# Side-chain changes in a minibinder against a toprim domain-containing protein

The target is a toprim domain-containing protein from Enterobacterales.

Target sequence: PGDLLLPLHNAGGEVVNVQLINADGDKRMLAGGQVKAACHTLSGPDNAVIWLTEGYATGLTVHRLTGETVCVALSANNLTAVAQQVRCHYPDARLLLAADNDRSGTGQTRAAEAATLTGGTPALPPTEGDWNDVYCQQGAESTRAQLQTFSQPPQPSPFDMLSDADLKAMSASEKAELLAEHYGNTLAVP

Starting minibinder: SEEEEAIELLREFRKALDKSDEEALEIVLEIFKRFPDYEIKMEYGEDGNPDNYEDVAYIVLRR

Here is the predicted structure of the unmutated complex.
Amino acid sequence: PGDLLLPLHNAGGEVVNVQLINADGDKRMLAGGQVKAACHTLSGPDNAVIWLTEGYATGLTVHRLTGETVCVALSANNLTAVAQQVRCHYPDARLLLAADNDRSGTGQTRAAEAATLTGGTPALPPTEGDWNDVYCQQGAESTRAQLQTFSQPPQPSPFDMLSDADLKAMSASEKAELLAEHYGNTLAVP
Amino acid sequence: SEEEEAIELLREFRKALDKSDEEALEIVLEIFKRFPDYEIKMEYGEDGNPDNYEDVAYIVLRR
């Protein structure tokens, strides 16, 4: 077996570097090529929704299950730079920051940072690991359903149709009952 | 064939890596220019993990 050659693109789609992966799993990029904000792009049918992932396996899983465009940042440290360049190039796209859910909190922090700077949405898996881990553990149907909760437009809150006065007049139990009725006892989305 | 030409450029790329990354970069960018429609394919075994090297396949250039 030889080295794996993964091309890295700028936001305009031009190849600007490569990542080499040897048989032992060691990864490196070429000196002289672009590293910051360079990503491996998996193209969908349009760019209305663009996912950003850290790892290639994660990105491939998201792309195969959703069909949507995925930009693989190849590290948590590059996620924000990629997100900013993608937002610049696609001002109207919904950006979904699918960083790894790790114990250190680095992925969560990087996804939140990128989301704040670009108007995107964090979309981490619900448990420690990445979306490829979810796929390997739960299969395609379950993983696709979870991914789709992030790409669907947010549902309006039952409180959005109430005035401020009406909200102040409701007791805590009334608010809880309204939420339970509307969401069927589901009050948060991972 | 187009695949044979791409493979020959990949061999030149491999030789350039022994000398300098900058030379290797010039060659790989030429590969993408000459073969703009090719795809890199990775095939995984049953577990679907690209970091599992017993299941990681090879890079395939094709149009």

Every structure and binding outcome here is a computational estimate, and none has been measured.

## The second helix and the loop

What happens when the starting binder receives F32K in its second helix and Y53R in a loop? Predicted binding is far weaker. The binder's Phe32 rests against the target's Pro7, Val15 and Val18, while its Tyr53 only grazes the target's Ile21. The variant cannot be placed on the target with confidence. A charged lysine on that nonpolar patch is the likelier cause, although the arginine may contribute. The starting design remains the incumbent, the best so far.

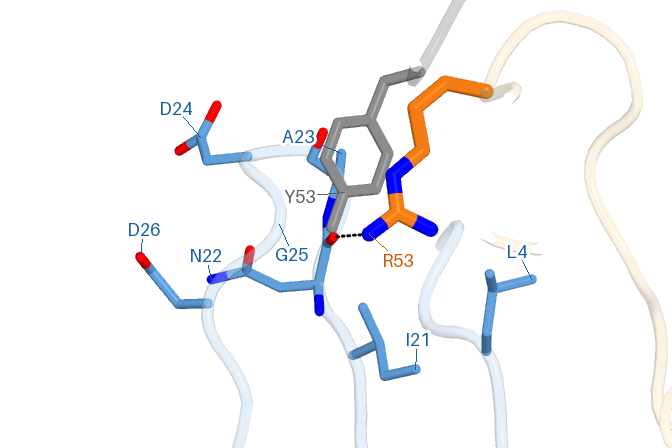
Y53R is shown near target Leu4 and Ile21 through Asp26, with the old side chain gray, the new one orange and the target's residues blue. Only one of the repeated predictions is pictured each time, with dashes for its possible hydrogen bonds; the description keeps to bonds found in a majority of the models.

How does L29I, also in the second helix, compare? Computed binding goes up sharply, and this variant becomes the incumbent. Leucine lies against the target's Val15 and Val16, whereas isoleucine just brushes Val15. The binder shifts, however, bringing its Phe32 onto target Leu5 and its Lys41 onto target Gly2. Isoleucine branches closer to the backbone, and that shape may let the binder seat better overall even though this residue touches less.

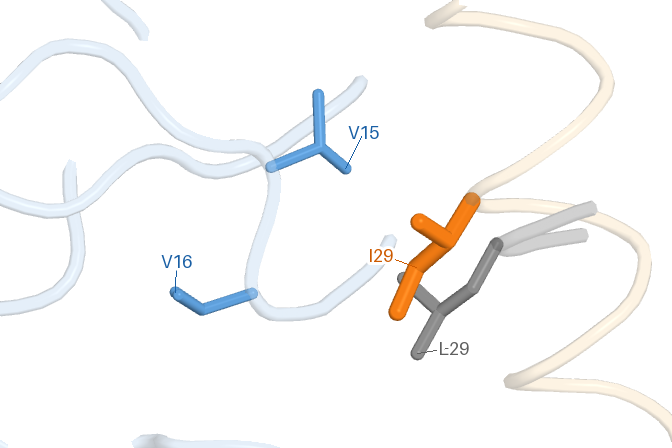
L29I is shown with the target's Val15 and Val16.

## The strand and its neighboring loop

What comes of adding I40L in the binder's first strand together with Y53D? Predicted binding is stronger, and both changes are carried forward. Leu40 keeps the backbone hydrogen bond to target Leu5 but gives up isoleucine's packing against that residue. Position 53 has no lasting contact before or after. Nearby, the binder's Lys41 moves from target Gly2 to Leu4, its Tyr44 gains a backbone hydrogen bond to target Pro1, and its Met42 stops packing against target Asp3. The strand may pair better this way, but neither change can be credited alone.

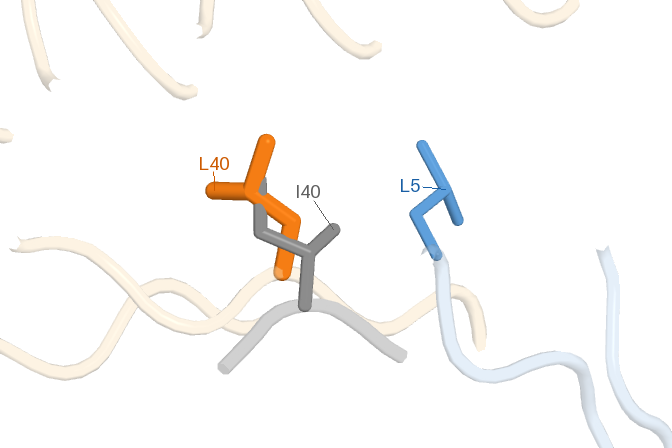
I40L is shown beside the target's Leu5.

What does M42F do, further along the strand? It is predicted to impair binding greatly. Met42 forms a backbone hydrogen bond with target Asp3 and leans on target Leu5. Phenylalanine spreads over the target's Leu4, Leu5, Leu6 and Pro7, but the hydrogen bond disappears and the binder moves. Its Phe13 leaves target Leu30, its Leu25 leaves target Gly33, and its Phe32 leaves target Leu5. The rigid ring seems to gain local contact at the expense of the wider fit.

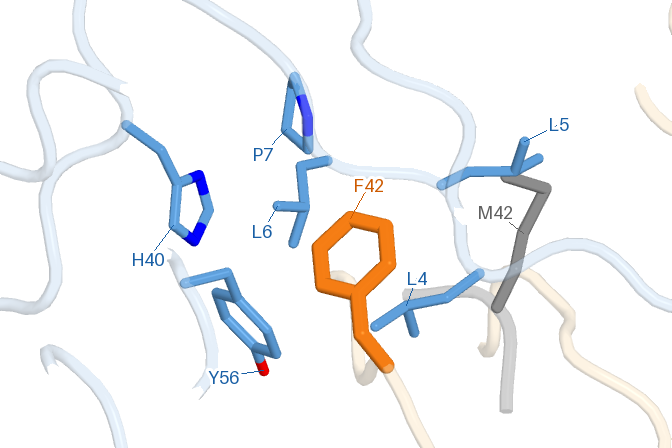
M42F is shown with target Leu4 through Pro7, His40 and Tyr56, the old binder laid onto the new pose.

How does the incumbent respond to K41R and Y44F? Computed binding goes down. Arginine lies against target Leu4 just as lysine does. The binder's Tyr44, in the loop after the strand, has a backbone hydrogen bond to target Pro1, packs against Gly2 and Asp3, and also hydrogen-bonds to Asp3. Phenylalanine holds none of these steadily, and new contacts from the binder's Glu43 to target Pro1 and Gly2 do not make up the difference. The missing hydroxyl is a plausible cause, though Y44F is not tested alone.

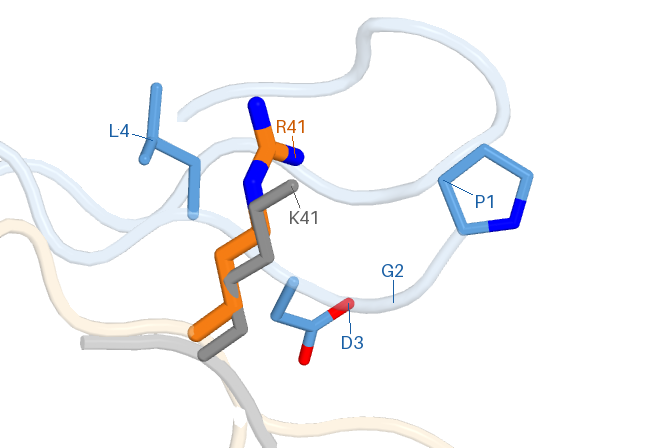
K41R is shown with the target's Pro1, Gly2, Asp3 and Leu4.

And if M42F comes paired with E43N? The result is a large predicted loss. In the incumbent, Glu43 only skims the target's Pro1 and Gly2, while Met42 ties the strand to target Asp3 and Leu5. The variant has no reliable pose. Since M42F is strongly disfavored by itself, we learn only that asparagine next door does not rescue it.

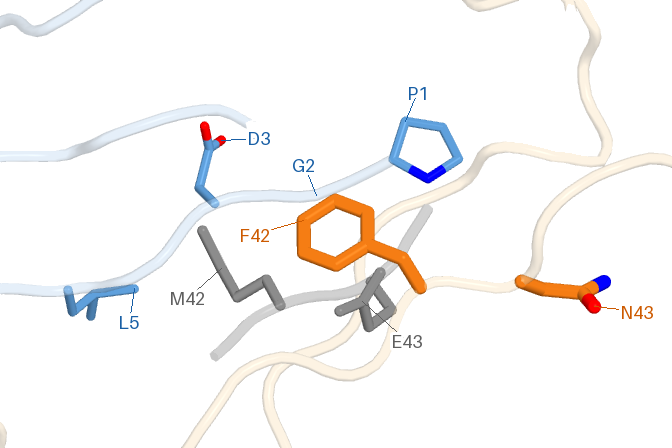
M42F and E43N are shown with target Pro1, Gly2, Asp3 and Leu5, the variant laid onto the earlier design's pose.

## The helical face and the strand beside it

Where do L25S in the second helix and Y44H in the loop lead? The calculation strongly disfavors them. The binder's Leu25 covers the target's Asn17, Leu30, Gly32 and Gly33, and a small polar serine would leave much of that surface bare. Histidine can form hydrogen bonds, but has a shorter reach than Tyr44 has toward target Asp3. No dependable complex emerges, and either change could be responsible.

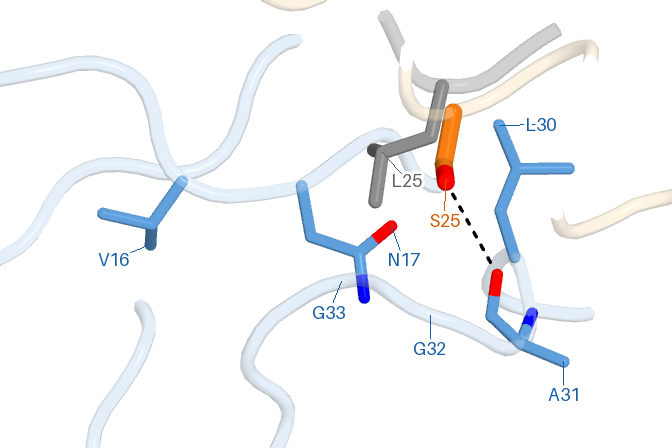
L25S is shown with target Val16, Asn17 and Leu30 through Gly33.

What about L17D in the first helix, combined with I29M? Predicted binding falls a long way. The binder's Leu17 meets target Leu20, and its Ile29 now rests on target Val15. With the changes, the binder's position becomes uncertain. Aspartate would put a charge against a hydrocarbon side chain, and flexible methionine lacks isoleucine's branched shape, but their effects cannot be separated.

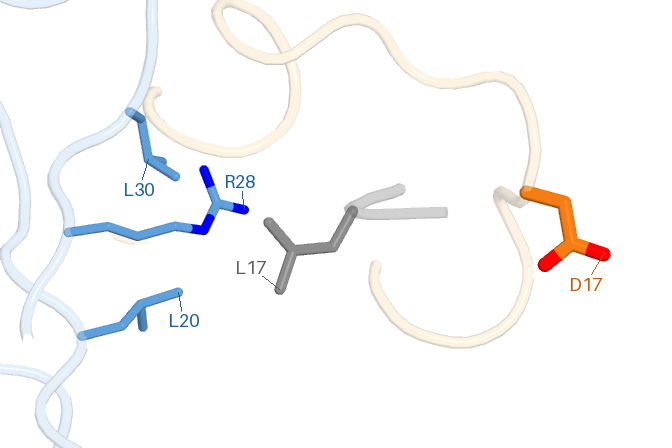
L17D is shown with target Leu20, Arg28 and Leu30, the variant laid onto the earlier design's pose.

What if that position takes L17V instead, along with K41S? Computed binding drops steeply, and the variant finds no convincing placement. Valine is nonpolar but may be too short to reach target Leu20. Serine removes the long carbon chain with which the binder's Lys41 can lie against target Leu4. Both shorten a contacting side chain, so this does not establish that valine alone is unsuitable.

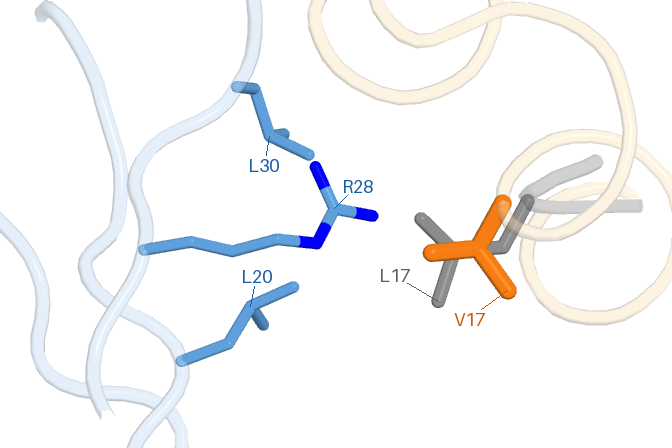
L17V is shown with the target's Leu20, Arg28 and Leu30.

What effect do A6I and E8K have, early in the first helix? They are predicted to improve binding, and both join the incumbent. Neither position makes sustained contact with the target, before or after, so the contacts do not explain the gain. A larger nonpolar residue and a reversed charge might influence the binder's own fold, but that is conjecture, and either could account for it.

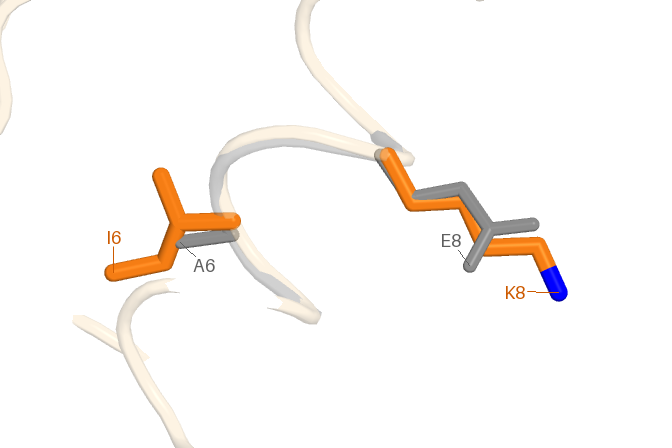
A6I and E8K are shown with no target residue near enough to be drawn.

How does the strand fare with M42S and E43T? Predicted binding is much weaker, with no trustworthy pose. Serine could in principle keep the backbone hydrogen bond to target Asp3, but it cannot match methionine's nonpolar reach to target Leu5. The binder's Glu43 has only glancing contact with target Pro1 and Gly2, making position 42 the stronger suspect. Taken with M42F, this suggests a site suited to a long, flexible side chain.

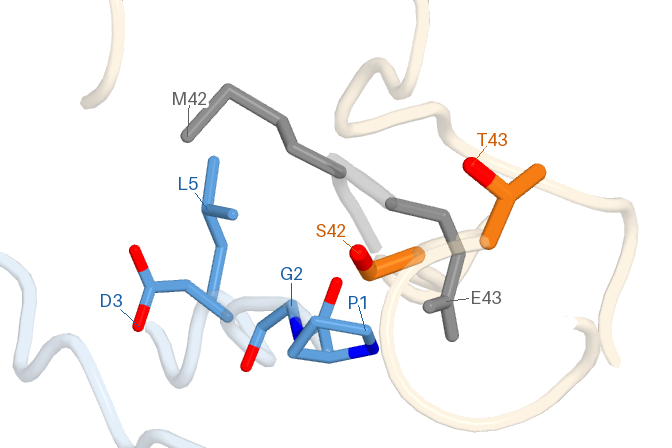
M42S and E43T are shown with target Pro1, Gly2, Asp3 and Leu5, the variant laid onto the earlier design's pose.

## The nonpolar patch and its rim

What follows from F13I and F32L, one in each helix? A large predicted loss follows. The binder's Phe13 spans the target's Leu5, Leu20 and Leu30, while its Phe32 covers target Leu5, Pro7 and Val15. The two rings thus share Leu5. Both replacements are hydrophobic, yet the variant fails to settle into a clear pose, suggesting that size or flat shape matters at one or both positions.

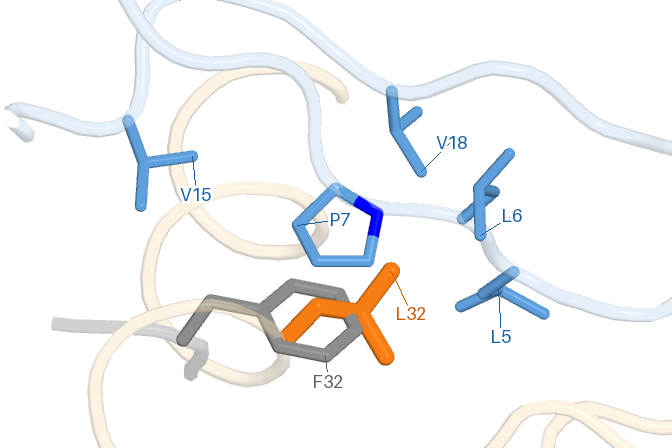
F32L is shown with target Leu5, Leu6, Pro7, Val15 and Val18, the variant laid onto the earlier design's pose.

How do D21W in the second helix and L40F in the strand work out together? Computed binding goes far down. The binder's Asp21 forms a salt bridge with target Arg28, packs against Leu30 and Ala31, and hydrogen-bonds to the backbone of Ala31. Tryptophan can supply neither the negative charge nor that hydrogen-bond acceptor. Phenylalanine also adds bulk where Leu40 pairs with the backbone of target Leu5. The resulting complex is too uncertain to show what either new residue touches.

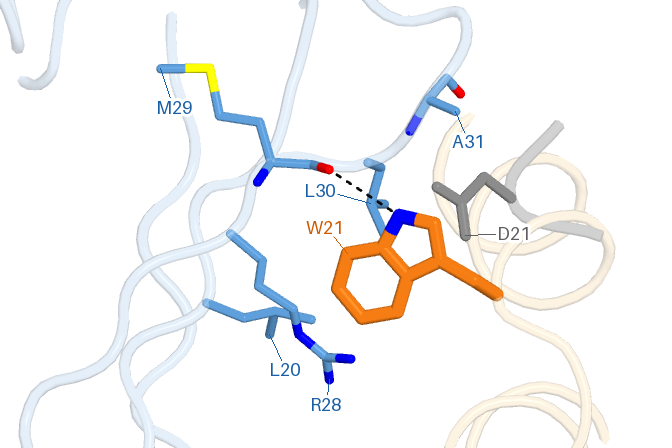
D21W is shown with target Leu20 and Arg28 through Ala31.

What does V28W do to the second helix's fit? This single change is heavily disfavored by the calculation. The binder's Val28 sits against target Val18, and with tryptophan no credible bound arrangement appears. The likely reason is crowding: a double ring needs much more room than valine, and may push the helix away from the target.

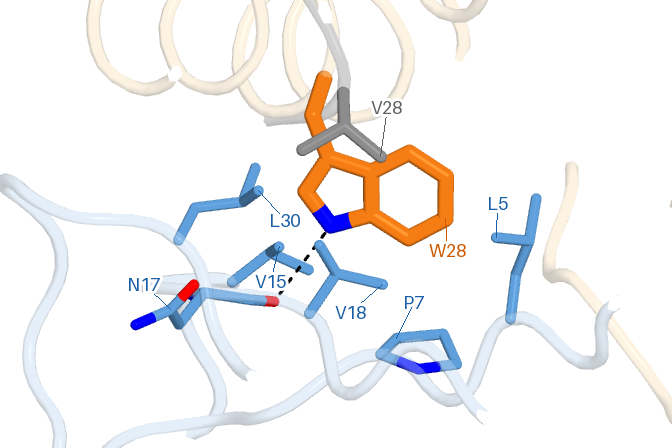
V28W is shown with target Leu5, Pro7, Val15, Asn17, Val18 and Leu30.

How does F32M perform by itself? Predicted binding is far weaker. The ring's contacts with target Leu5, Pro7 and Val15 give way to an uncertain pose. Because nothing else changes, this result points directly at the binder's position 32. Methionine is nonpolar and fairly large, so the patch probably favors the broad, rigid face of phenylalanine.

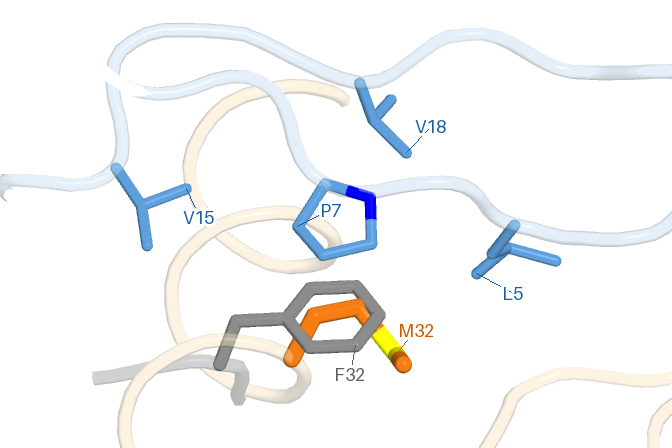
F32M is shown with target Leu5, Pro7, Val15 and Val18, the variant laid onto the earlier design's pose.

What, then, of F32Y together with F13Q? The pair is predicted to impair binding severely, and the binder has no well-defined place on the target. Tyrosine keeps the ring but brings a hydroxyl toward target Leu5, Pro7 and Val15. Glutamine puts a polar amide where the binder's Phe13 meets target Leu5, Leu20 and Leu30. Either could be costly on such an oily surface, so tyrosine cannot be judged separately.

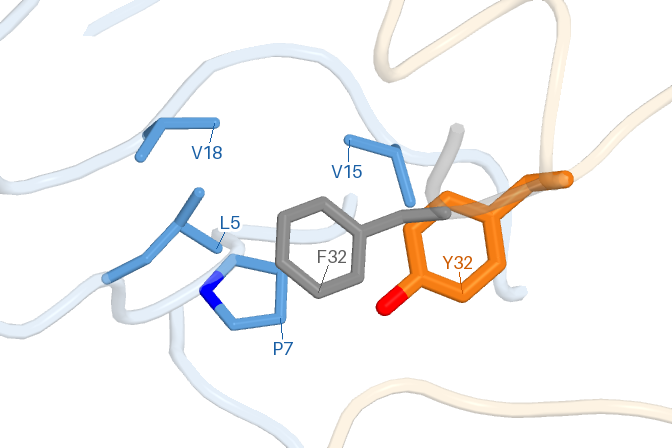
F32Y is shown with the target's Leu5, Pro7, Val15 and Val18.

What happens with L40F alone? Computed binding goes down. Phenylalanine keeps the backbone hydrogen bond to target Leu5 and adds packing against it, so the contacts offer no clear reason for the loss. Still, the decline is smaller than with D21W alongside, which suggests that replacing the binder's Asp21 carries a cost of its own.

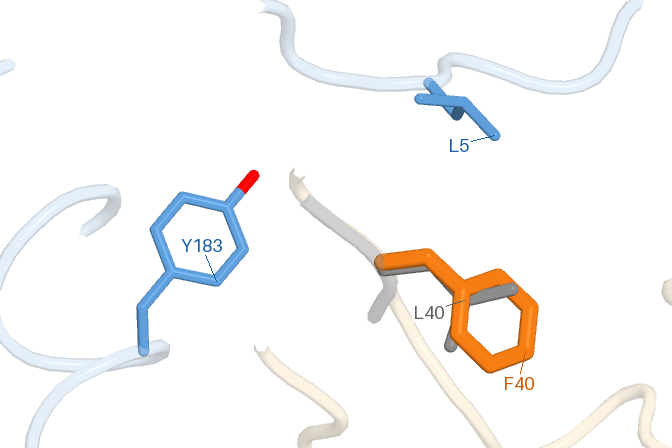
L40F is shown with target Leu5 and Tyr183, the old binder laid onto the new pose.

## The interface as a whole

The best design carries A6I, E8K, L29I, I40L and Y53D. Its predicted binding is far stronger than that of the starting design, and its interface is modelled with confidence.

Best design: SEEEEIIKLLREFRKALDKSDEEALEIVIEIFKRFPDYELKMEYGEDGNPDNDEDVAYIVLRR

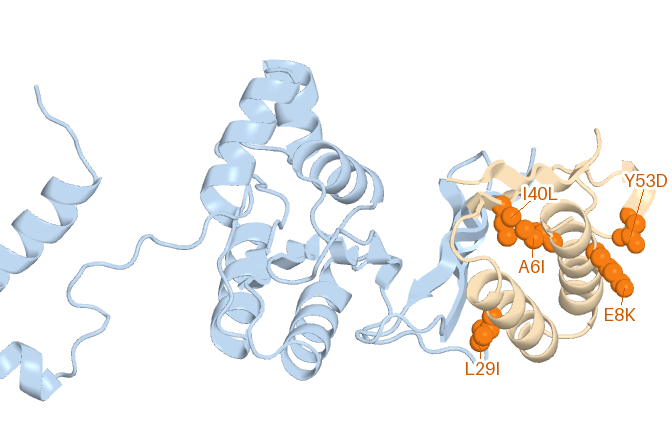
The whole complex is shown with the target pale blue, the binder pale orange and the side chains that differ from the start as orange spheres.

The predictions favor a binder whose helices cover the target's nonpolar patch with closely fitted side chains. Binder Phe13 and Phe32 share target Leu5, binder Leu17 meets target Leu20, and binder Leu25 lies over target Leu30 and the glycines that follow. Compact, branched Val28 and Ile29 suit the target's Val18 and Val15. At the rim, the binder's acidic Asp21 matches target Arg28 and the backbone of Ala31.

They also favor a strand paired with the start of the target chain, through backbone hydrogen bonds from binder Leu40, Met42 and Tyr44 to target Leu5, Asp3 and Pro1. Flexible Met42 adds nonpolar contact, Tyr44 offers a hydroxyl near target Asp3, and the binder's Glu39 and Lys41 lie against target Leu4.

The clearest things to avoid, each disfavored on its own, are bulky rings at binder positions 28, 40 and 42 and methionine in place of Phe32. Paired changes also argue, less conclusively, against shortening the contacting side chains or making the nonpolar ones polar. Throughout, the calculation appears to favor a well-seated binder over extra contact at any one residue.